Scientist: This site on a bacterial peptidyl-prolyl cis-trans isomerase is mostly loops, with greasy side chains scattered among glycines, polar groups and charges. How does a small binder cover the greasy parts while accommodating the rest?

The target sequence is: MQPPASANQGNPRVPINQRPPVYPGGQPPAAASSETRPDPICVLETQKGVIMIRLFRKQAPKTVAAFMEMVQTGFYNGLTFHRVEPGFVIQGGCPNGDGSGLYSDPKTGKPKMLPLETTTQLSHNAPGVVAMARFPKNPNSASCQFYITLQPQPRLDHQYSIFGGVINGLDVVQRIQKGDKILSVSLREQ

The starting minibinder, 64 residues long, is: MKQIKKLIEKKKDEIPEEFKKELEKLGDDFEENGVVFENEDYYLVVGANYDTKEIKGAYFVEKE

Modelled complex:
Amino acid sequence: MQPPASANQGNPRVPINQRPPVYPGGQPPAAASSETRPDPICVLETQKGVIMIRLFRKQAPKTVAAFMEMVQTGFYNGLTFHRVEPGFVIQGGCPNGDGSGLYSDPKTGKPKMLPLETTTQLSHNAPGVVAMARFPKNPNSASCQFYITLQPQPRLDHQYSIFGGVINGLDVVQRIQKGDKILSVSLREQ
Amino acid sequence: MKQIKKLIEKKKDEIPEEFKKELEKLGDDFEENGVVFENEDYYLVVGANYDTKEIKGAYFVEKE
């Protein structure tokens, strides 16, 4: 289960100090939105530090609901980032630690997958975009594995379900190495 | 290497017959981190180790 191989990015020629701020995923912070209900915040504690992720519940409701269920059941605790591709993504959340596994409902034992959820409001426009991995030939095969971009990855746009953006700890994301553990994952109210 | 035949033998009571036929057609030409087969009601997901491509599991996933 993986995003497409060897995605590349075009850096703008504009010097970086003249570029407008970029919000991972394309959504401004919830406080700037006309919506009164804030997006949930995921606190992902890793061996390298804490990563805080805004979950785009309005734009990816099925994916966010499933991710929150997996967080709340403790599913991600102790799993790893089994795939690290410099300049592309880090990927983790596999229960088998190797990319082969799906989430199974702990009450029924039945494996679960998610439909593709995309929107023109979200894109892989920055480092820190959080999206579900899937099998390349089936867009409706996301389950539990997720990736976080290390650079803009526009070639992934509309092919993978973006469901979050890193709001704090991007430096931690950049330091993740293969095999690093997810120590705990929790949700914060805003 | 006969990973697919080994999977079918190991999981023969869990894999619907129509998916066994699809798996046999695929054979050992397994180039991805897994494959997904589907019909109207179900997916069969064959998951593989990202690095080694060793088949690690098969999942029968209900649609809906």

Colleague: Every structure and outcome here comes from computer prediction, and none from measurement. At the start, the binder's strands lay V36, Y43, V45, Y59 and V61 across a patch formed by the target's L102, P111, M113 and F135. In a binder loop, Y50 hydrogen-bonds to the target's R83 and E85, and D51 pairs with its K178.

Scientist: The first step is K10E, in the binder's helix. What happens?

Colleague: Predicted binding is about the same, so the starting design remains the running best. Neither side chain holds a steady contact with the target. Some contacts around the target's N138 rearrange, with no clear net effect.

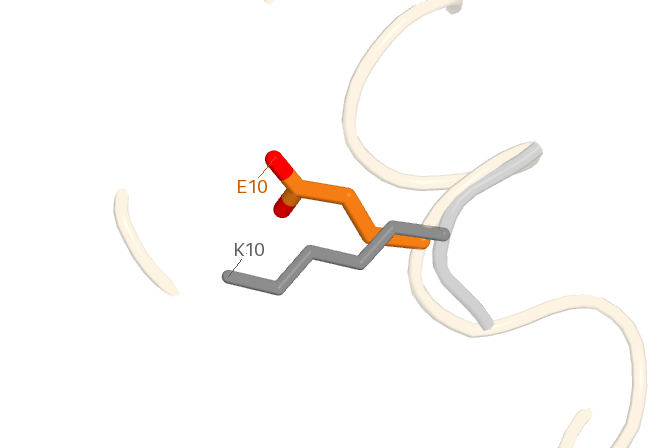
K10E, with the old binder laid onto the new pose and no target residue near enough to draw; close-ups show old side chains in gray, new ones in orange and target residues in blue. Throughout, dashed lines are the polar contacts of just the one model drawn; the description keeps to bonds found in a majority of the models.

Scientist: What about V45I, in the second strand?

Colleague: It is predicted to bind more weakly, so valine stays. Both residues meet the target's L102, M113 and F135, but binder Y59 loses its hold on the target's N96 and G101. The extra carbon may nudge neighbouring residues out of place.

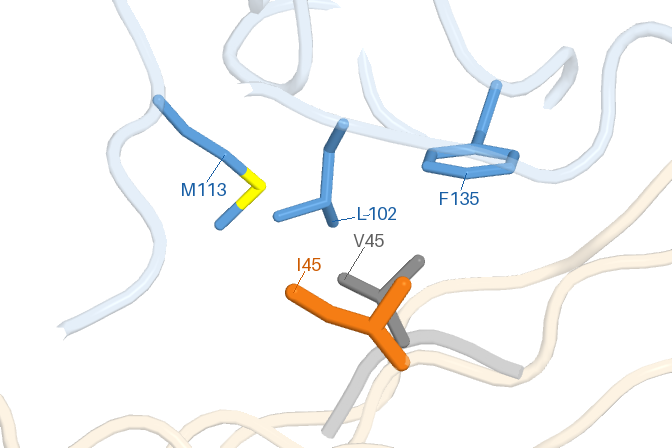
V45I beside the target's L102, M113 and F135.

Scientist: And V61E, in the third strand?

Colleague: The predicted effect is negative, and the replacement is dropped. Valine rests against the target's P111, K112 and M113, while glutamate keeps only P111. A carboxylate is probably a poor cover for that largely nonpolar surface.

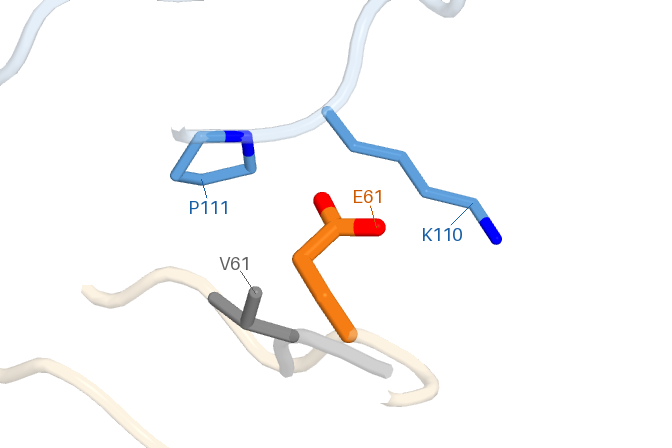
V61E near the target's K110 and P111, with the old binder laid onto the new pose.

Scientist: How does A48D fare, back in the second strand?

Colleague: It is expected to be a far weaker binder and is discarded. Alanine just grazes the target's D98, G99 and S100. With aspartate, no reliable pose emerges, so I can only infer that a negative charge is unwelcome so near the target's D98 and loop backbone.

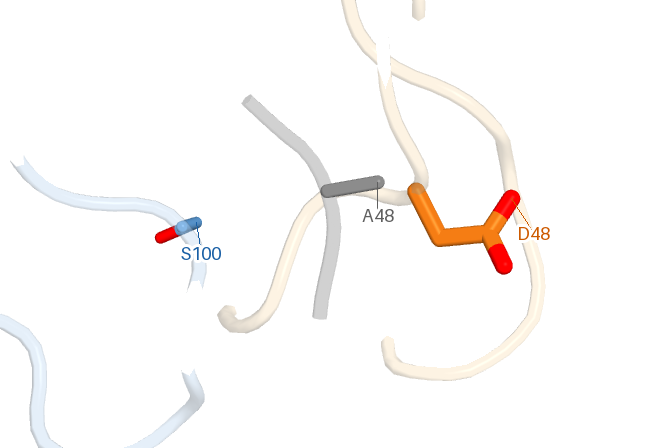
A48D beside the target's S100, with the variant laid onto the earlier design's pose.

Scientist: And A48V at the same position?

Colleague: That is predicted to bind more tightly and becomes the running best. Valine also only brushes the target loop, but binder N33 now lies against the target's G99 and hydrogen-bonds to its backbone. Binder E32 gives up its salt bridge to the target's K137. Valine, which suits strands, may help seat the surrounding structure.

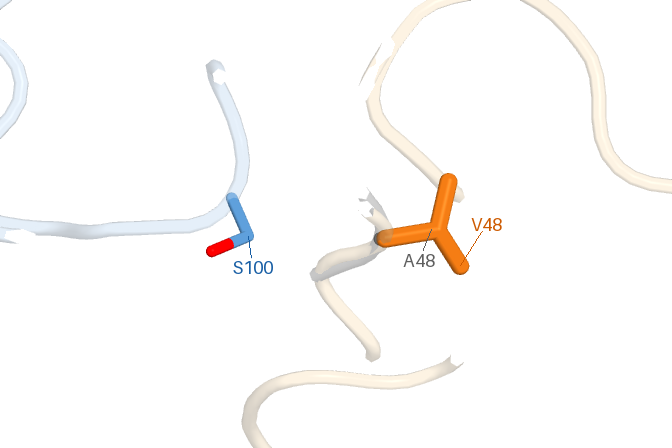
A48V beside the target's S100.

Scientist: What does V48I do from there?

Colleague: It is predicted to destabilize the complex, so V48 is retained. Isoleucine skims the same loop, but despite new hydrogen bonds elsewhere, binder N33 loses packing with the target's G99, and binder V36 leaves its F135 and N138. This position seems to favor an uncharged side chain of about valine's size.

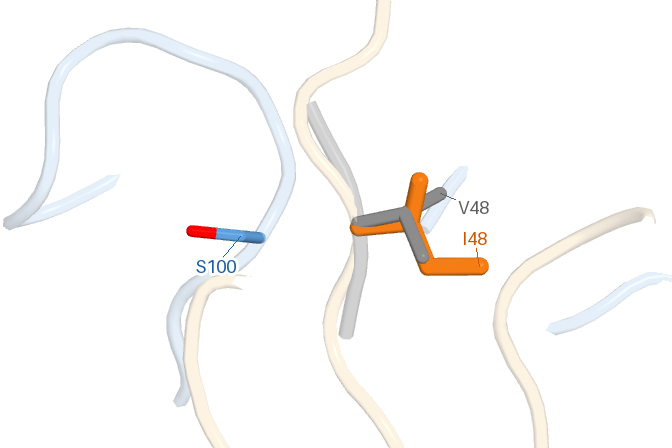
V48I beside the target's S100.

Scientist: Next is V35I, in the first strand.

Colleague: The variant is predicted to bind worse and is set aside. Valine lightly touches the target's F135, whereas isoleucine leans on its N138. Meanwhile, binder E32, N33 and V36 lose packing with the target's P136, G99 and F135, respectively. The new contact apparently comes at the neighbours' expense.

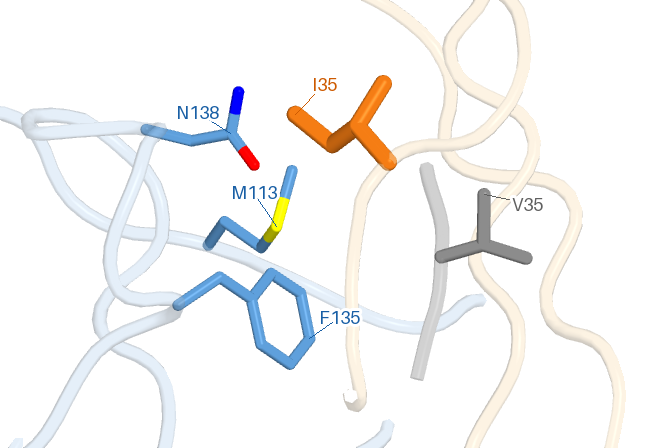
V35I among the target's M113, F135 and N138, with the old binder laid onto the new pose.

Scientist: What comes of F60I, in the third strand?

Colleague: The predicted effect is positive, and I60 joins V48 in the running best. Either residue makes only glancing contact with the target's P111, and binder Y59 even loses its hydrogen bond to the target's N96. The contacts don't explain the gain.

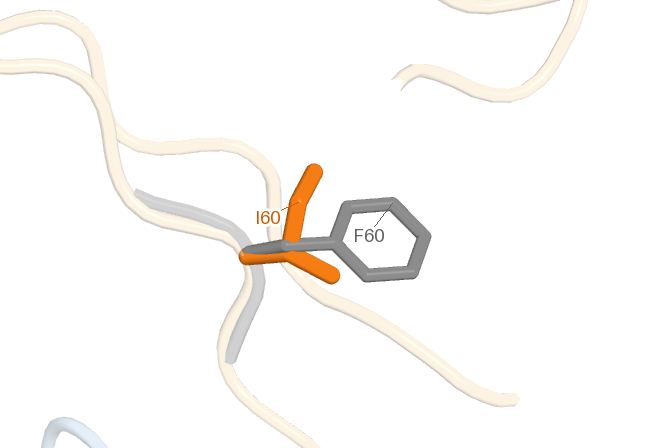
F60I, with no target residue close enough to draw.

Scientist: And next door, Y59G?

Colleague: It is predicted to bind far more weakly, so tyrosine stays. Y59 covers the target's G101, L102 and P111 and hydrogen-bonds to the backbone of L102. Glycine keeps none of this, and binder V61 also slips off the target's M113. Removing the ring probably both uncovers the patch and loosens the strand.

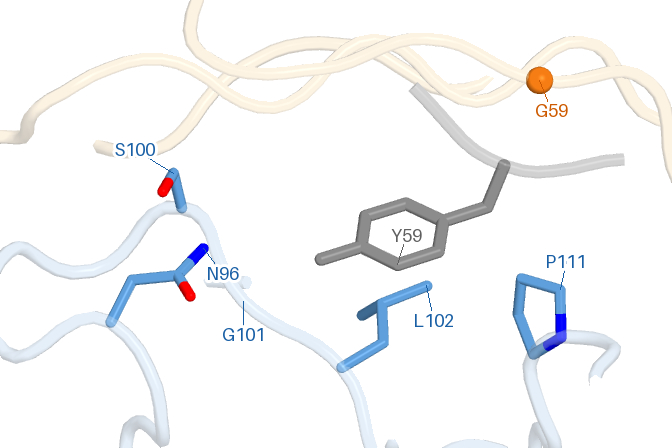
Y59G with the target's N96, S100, G101, L102 and P111.

Scientist: How about N49D, in the loop after the second strand?

Colleague: The predicted effect is neutral, and N49 is kept. Both side chains lie against the target's D98. Aspartate brings like charges together without an evident penalty, perhaps because water can reach this loop position and screen them.

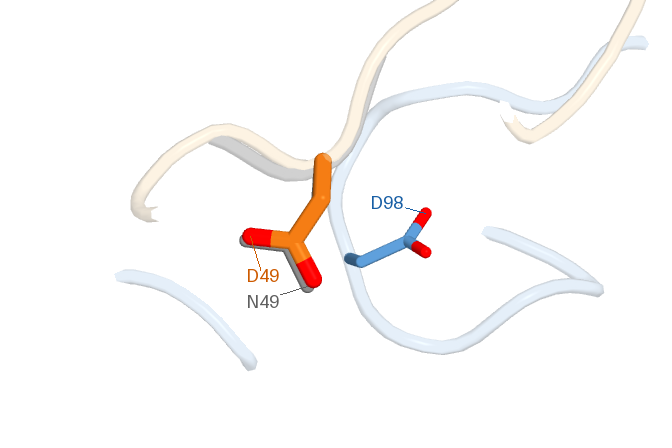
N49D beside the target's D98.

Scientist: What does G57P do to the third strand?

Colleague: It is predicted to destabilize the complex severely and is left behind. Glycine grazes the target's S100, while proline has no lasting contact. Binder K56 gains a salt bridge to the target's D98, but binder E32 and N33 let go of its P136 and G99. Proline restricts the backbone and lacks an amide hydrogen, so it may distort the strand.

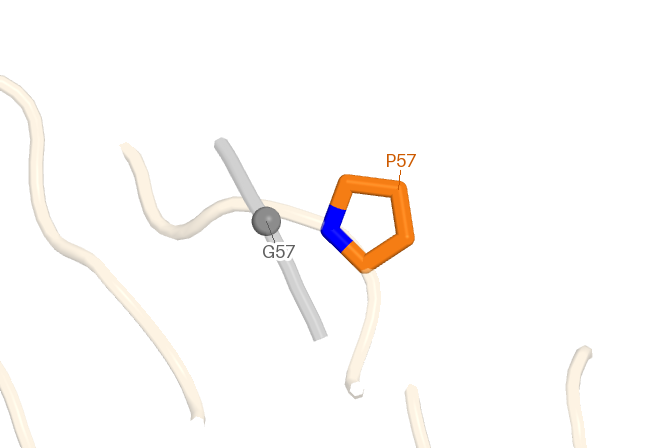
G57P, with the old binder laid onto the new pose and no target residue in drawing range.

Scientist: This step combines V45L and E62K. What is the result?

Colleague: The pair is expected to make a much weaker binder, and neither carries forward. Leucine keeps the target's M113 and F135 but misses L102. Lysine at 62 forfeits the glutamate's salt bridge to the target's K110, and binder N33 also leaves the target's G99. Either replacement could be responsible, or both.

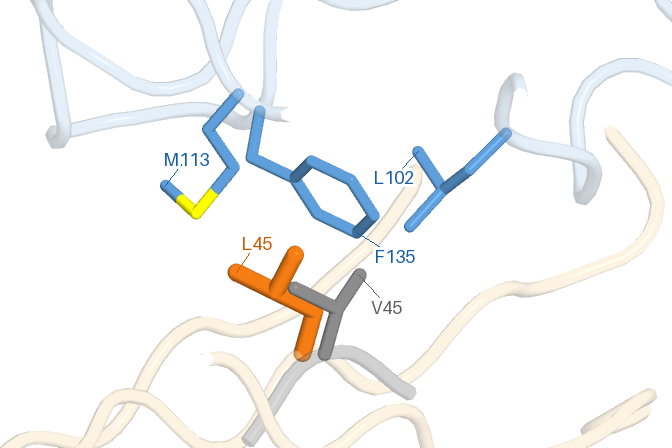
V45L, from the paired replacement, with the target's L102, M113 and F135.

Scientist: And Y43W, in the second strand?

Colleague: The predicted effect is strongly negative, so Y43 remains. Both rings contact the target's M113, but with tryptophan, binder E38 loses its hydrogen bond to the target's N138, and binder N33 loses packing with G99. The larger ring may shift how the sheet sits.

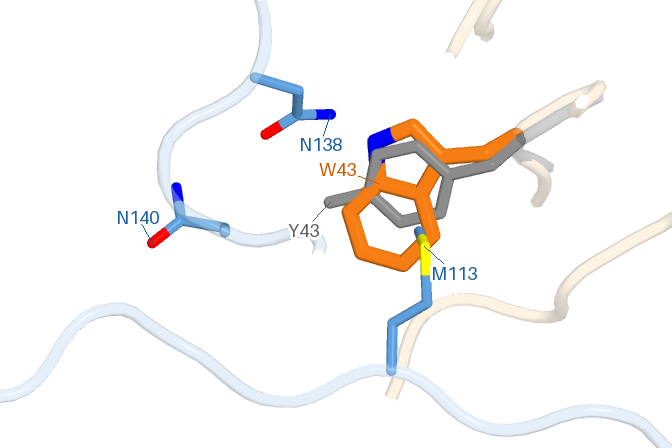
Y43W near the target's M113, N138 and N140.

Scientist: What about E32D together with Y42Q?

Colleague: They are predicted to stabilize the complex, and both enter the running best. In its loop, D32 rests against the target's P136 as glutamate does, and neither residue at strand position 42 steadily touches the target. Binder E62 loses its salt bridge to the target's K110, and binder Y59 its contact with G101. The contacts leave the gain unexplained, and neither replacement can be credited alone.

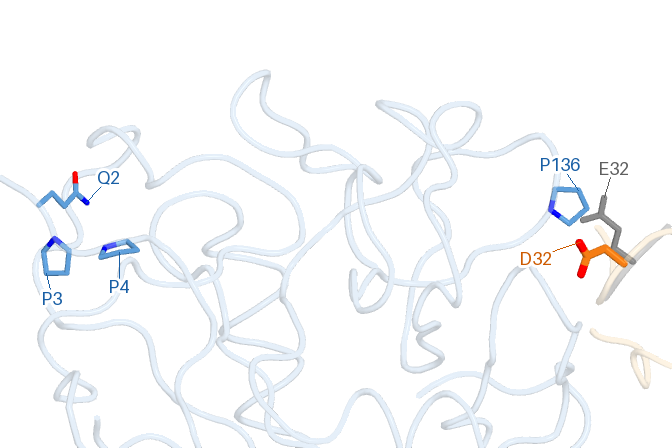
E32D, from the paired replacement, with the target's Q2, P3, P4 and P136.

Scientist: How do Y59V and V61L fare together?

Colleague: That variant is predicted to bind worse, so both are dropped. Each new side chain keeps the target's P111, but position 59 loses the target's L102 and position 61 loses its M113. Being hydrophobic seems insufficient without the reach and shape to cover the patch, though the separate effects are unknown.

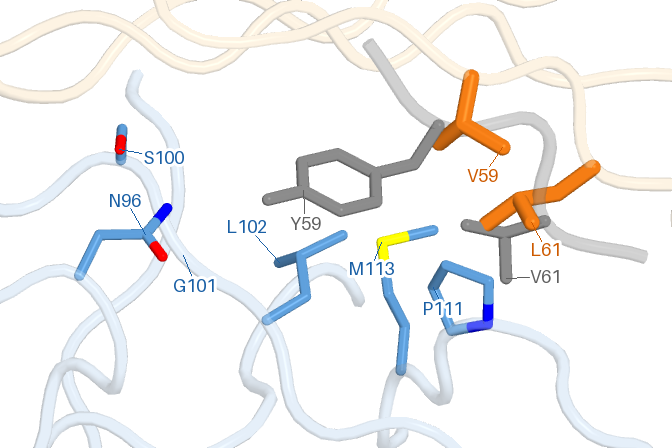
Y59V and V61L with the target's N96, S100, G101, L102, P111 and M113.

Scientist: What does V35I do in the current running best?

Colleague: Here too it is expected to be a weaker binder, and valine stays. This time isoleucine, like valine, only brushes the target's F135. Binder D32 trades the target's P136 for a salt bridge to K137, and binder N33 detaches from the target's G99. In both backgrounds, the added bulk appears to unsettle the adjoining binder loop.

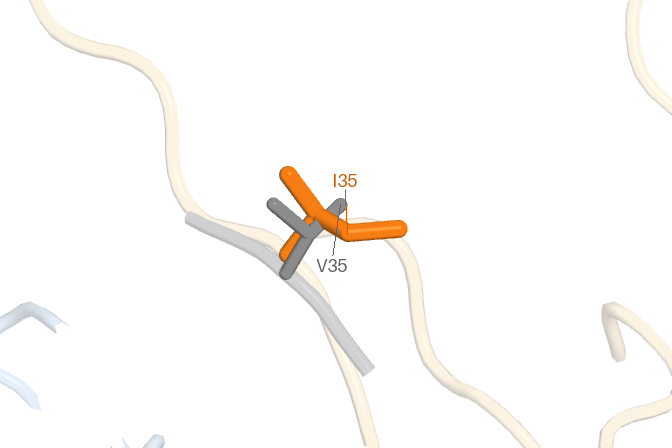
V35I, with no target residue near enough to draw.

Scientist: And G34E, in the first strand?

Colleague: It is predicted to bind far worse and is not kept. Glycine sits lightly against the target's F135 and P136. Glutamate yields no dependable pose, so the cause is uncertain, but there may be no room for a long, charged side chain.

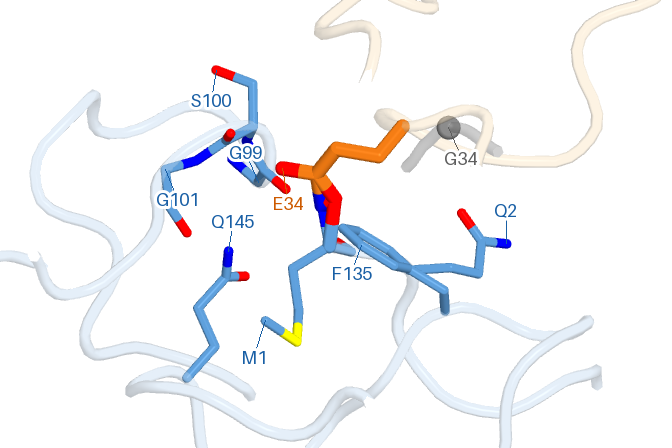
G34E with target residues including G99, S100, G101, F135 and Q145.

Scientist: What about I60M?

Colleague: Predicted binding is essentially unchanged, so I60 stays. Methionine, like isoleucine, hardly touches the target's P111, which suggests that this side chain does little directly at the interface.

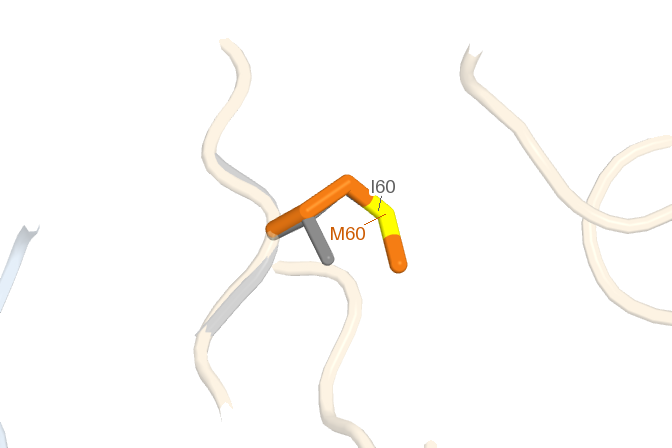
I60M, with no target residue close enough to show.

Scientist: Which design is best overall?

Colleague: The one carrying E32D, Y42Q, A48V and F60I. It is predicted to bind far better than the start, with a confidently modelled interface.

Its sequence is: MKQIKKLIEKKKDEIPEEFKKELEKLGDDFEDNGVVFENEDQYLVVGVNYDTKEIKGAYIVEKE

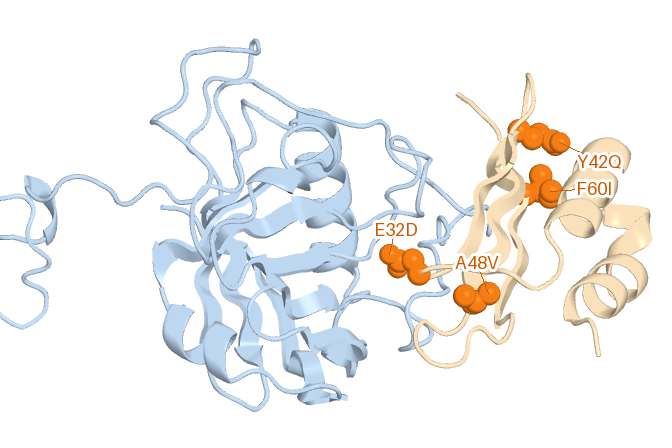
The whole final complex, with the target pale blue, the binder pale orange and side chains that differ from the start as orange spheres.

Scientist: So what does this target want from a binder?

Colleague: The predictions favor closely fitted hydrophobic cover for the target's L102, P111, M113 and F135. On the binder, that means tyrosines at 43 and 59 and compact valines at 36, 45 and 61. Valine is also preferred at 35 and 48, and isoleucine or methionine over phenylalanine at 60.

Polar contacts surround this patch. Binder N33 hydrogen-bonds to the backbone of the target's G99, and binder E38 to its N138. Binder Y50 engages the target's R83, E85 and D98 backbone, while binder D51 pairs with K178. These four positions are never varied, so their support comes from the modelled structure alone.

The predictions argue against negative charge at binder positions 48 and 61, extra bulk at 35, 43 and 45, and stripping the ring from 59. They favor keeping glycine over glutamate at 34 and over proline at 57. A larger side chain or a new salt bridge is no assurance of tighter predicted binding, and the favored designs keep the binder's sheet and loops seated together.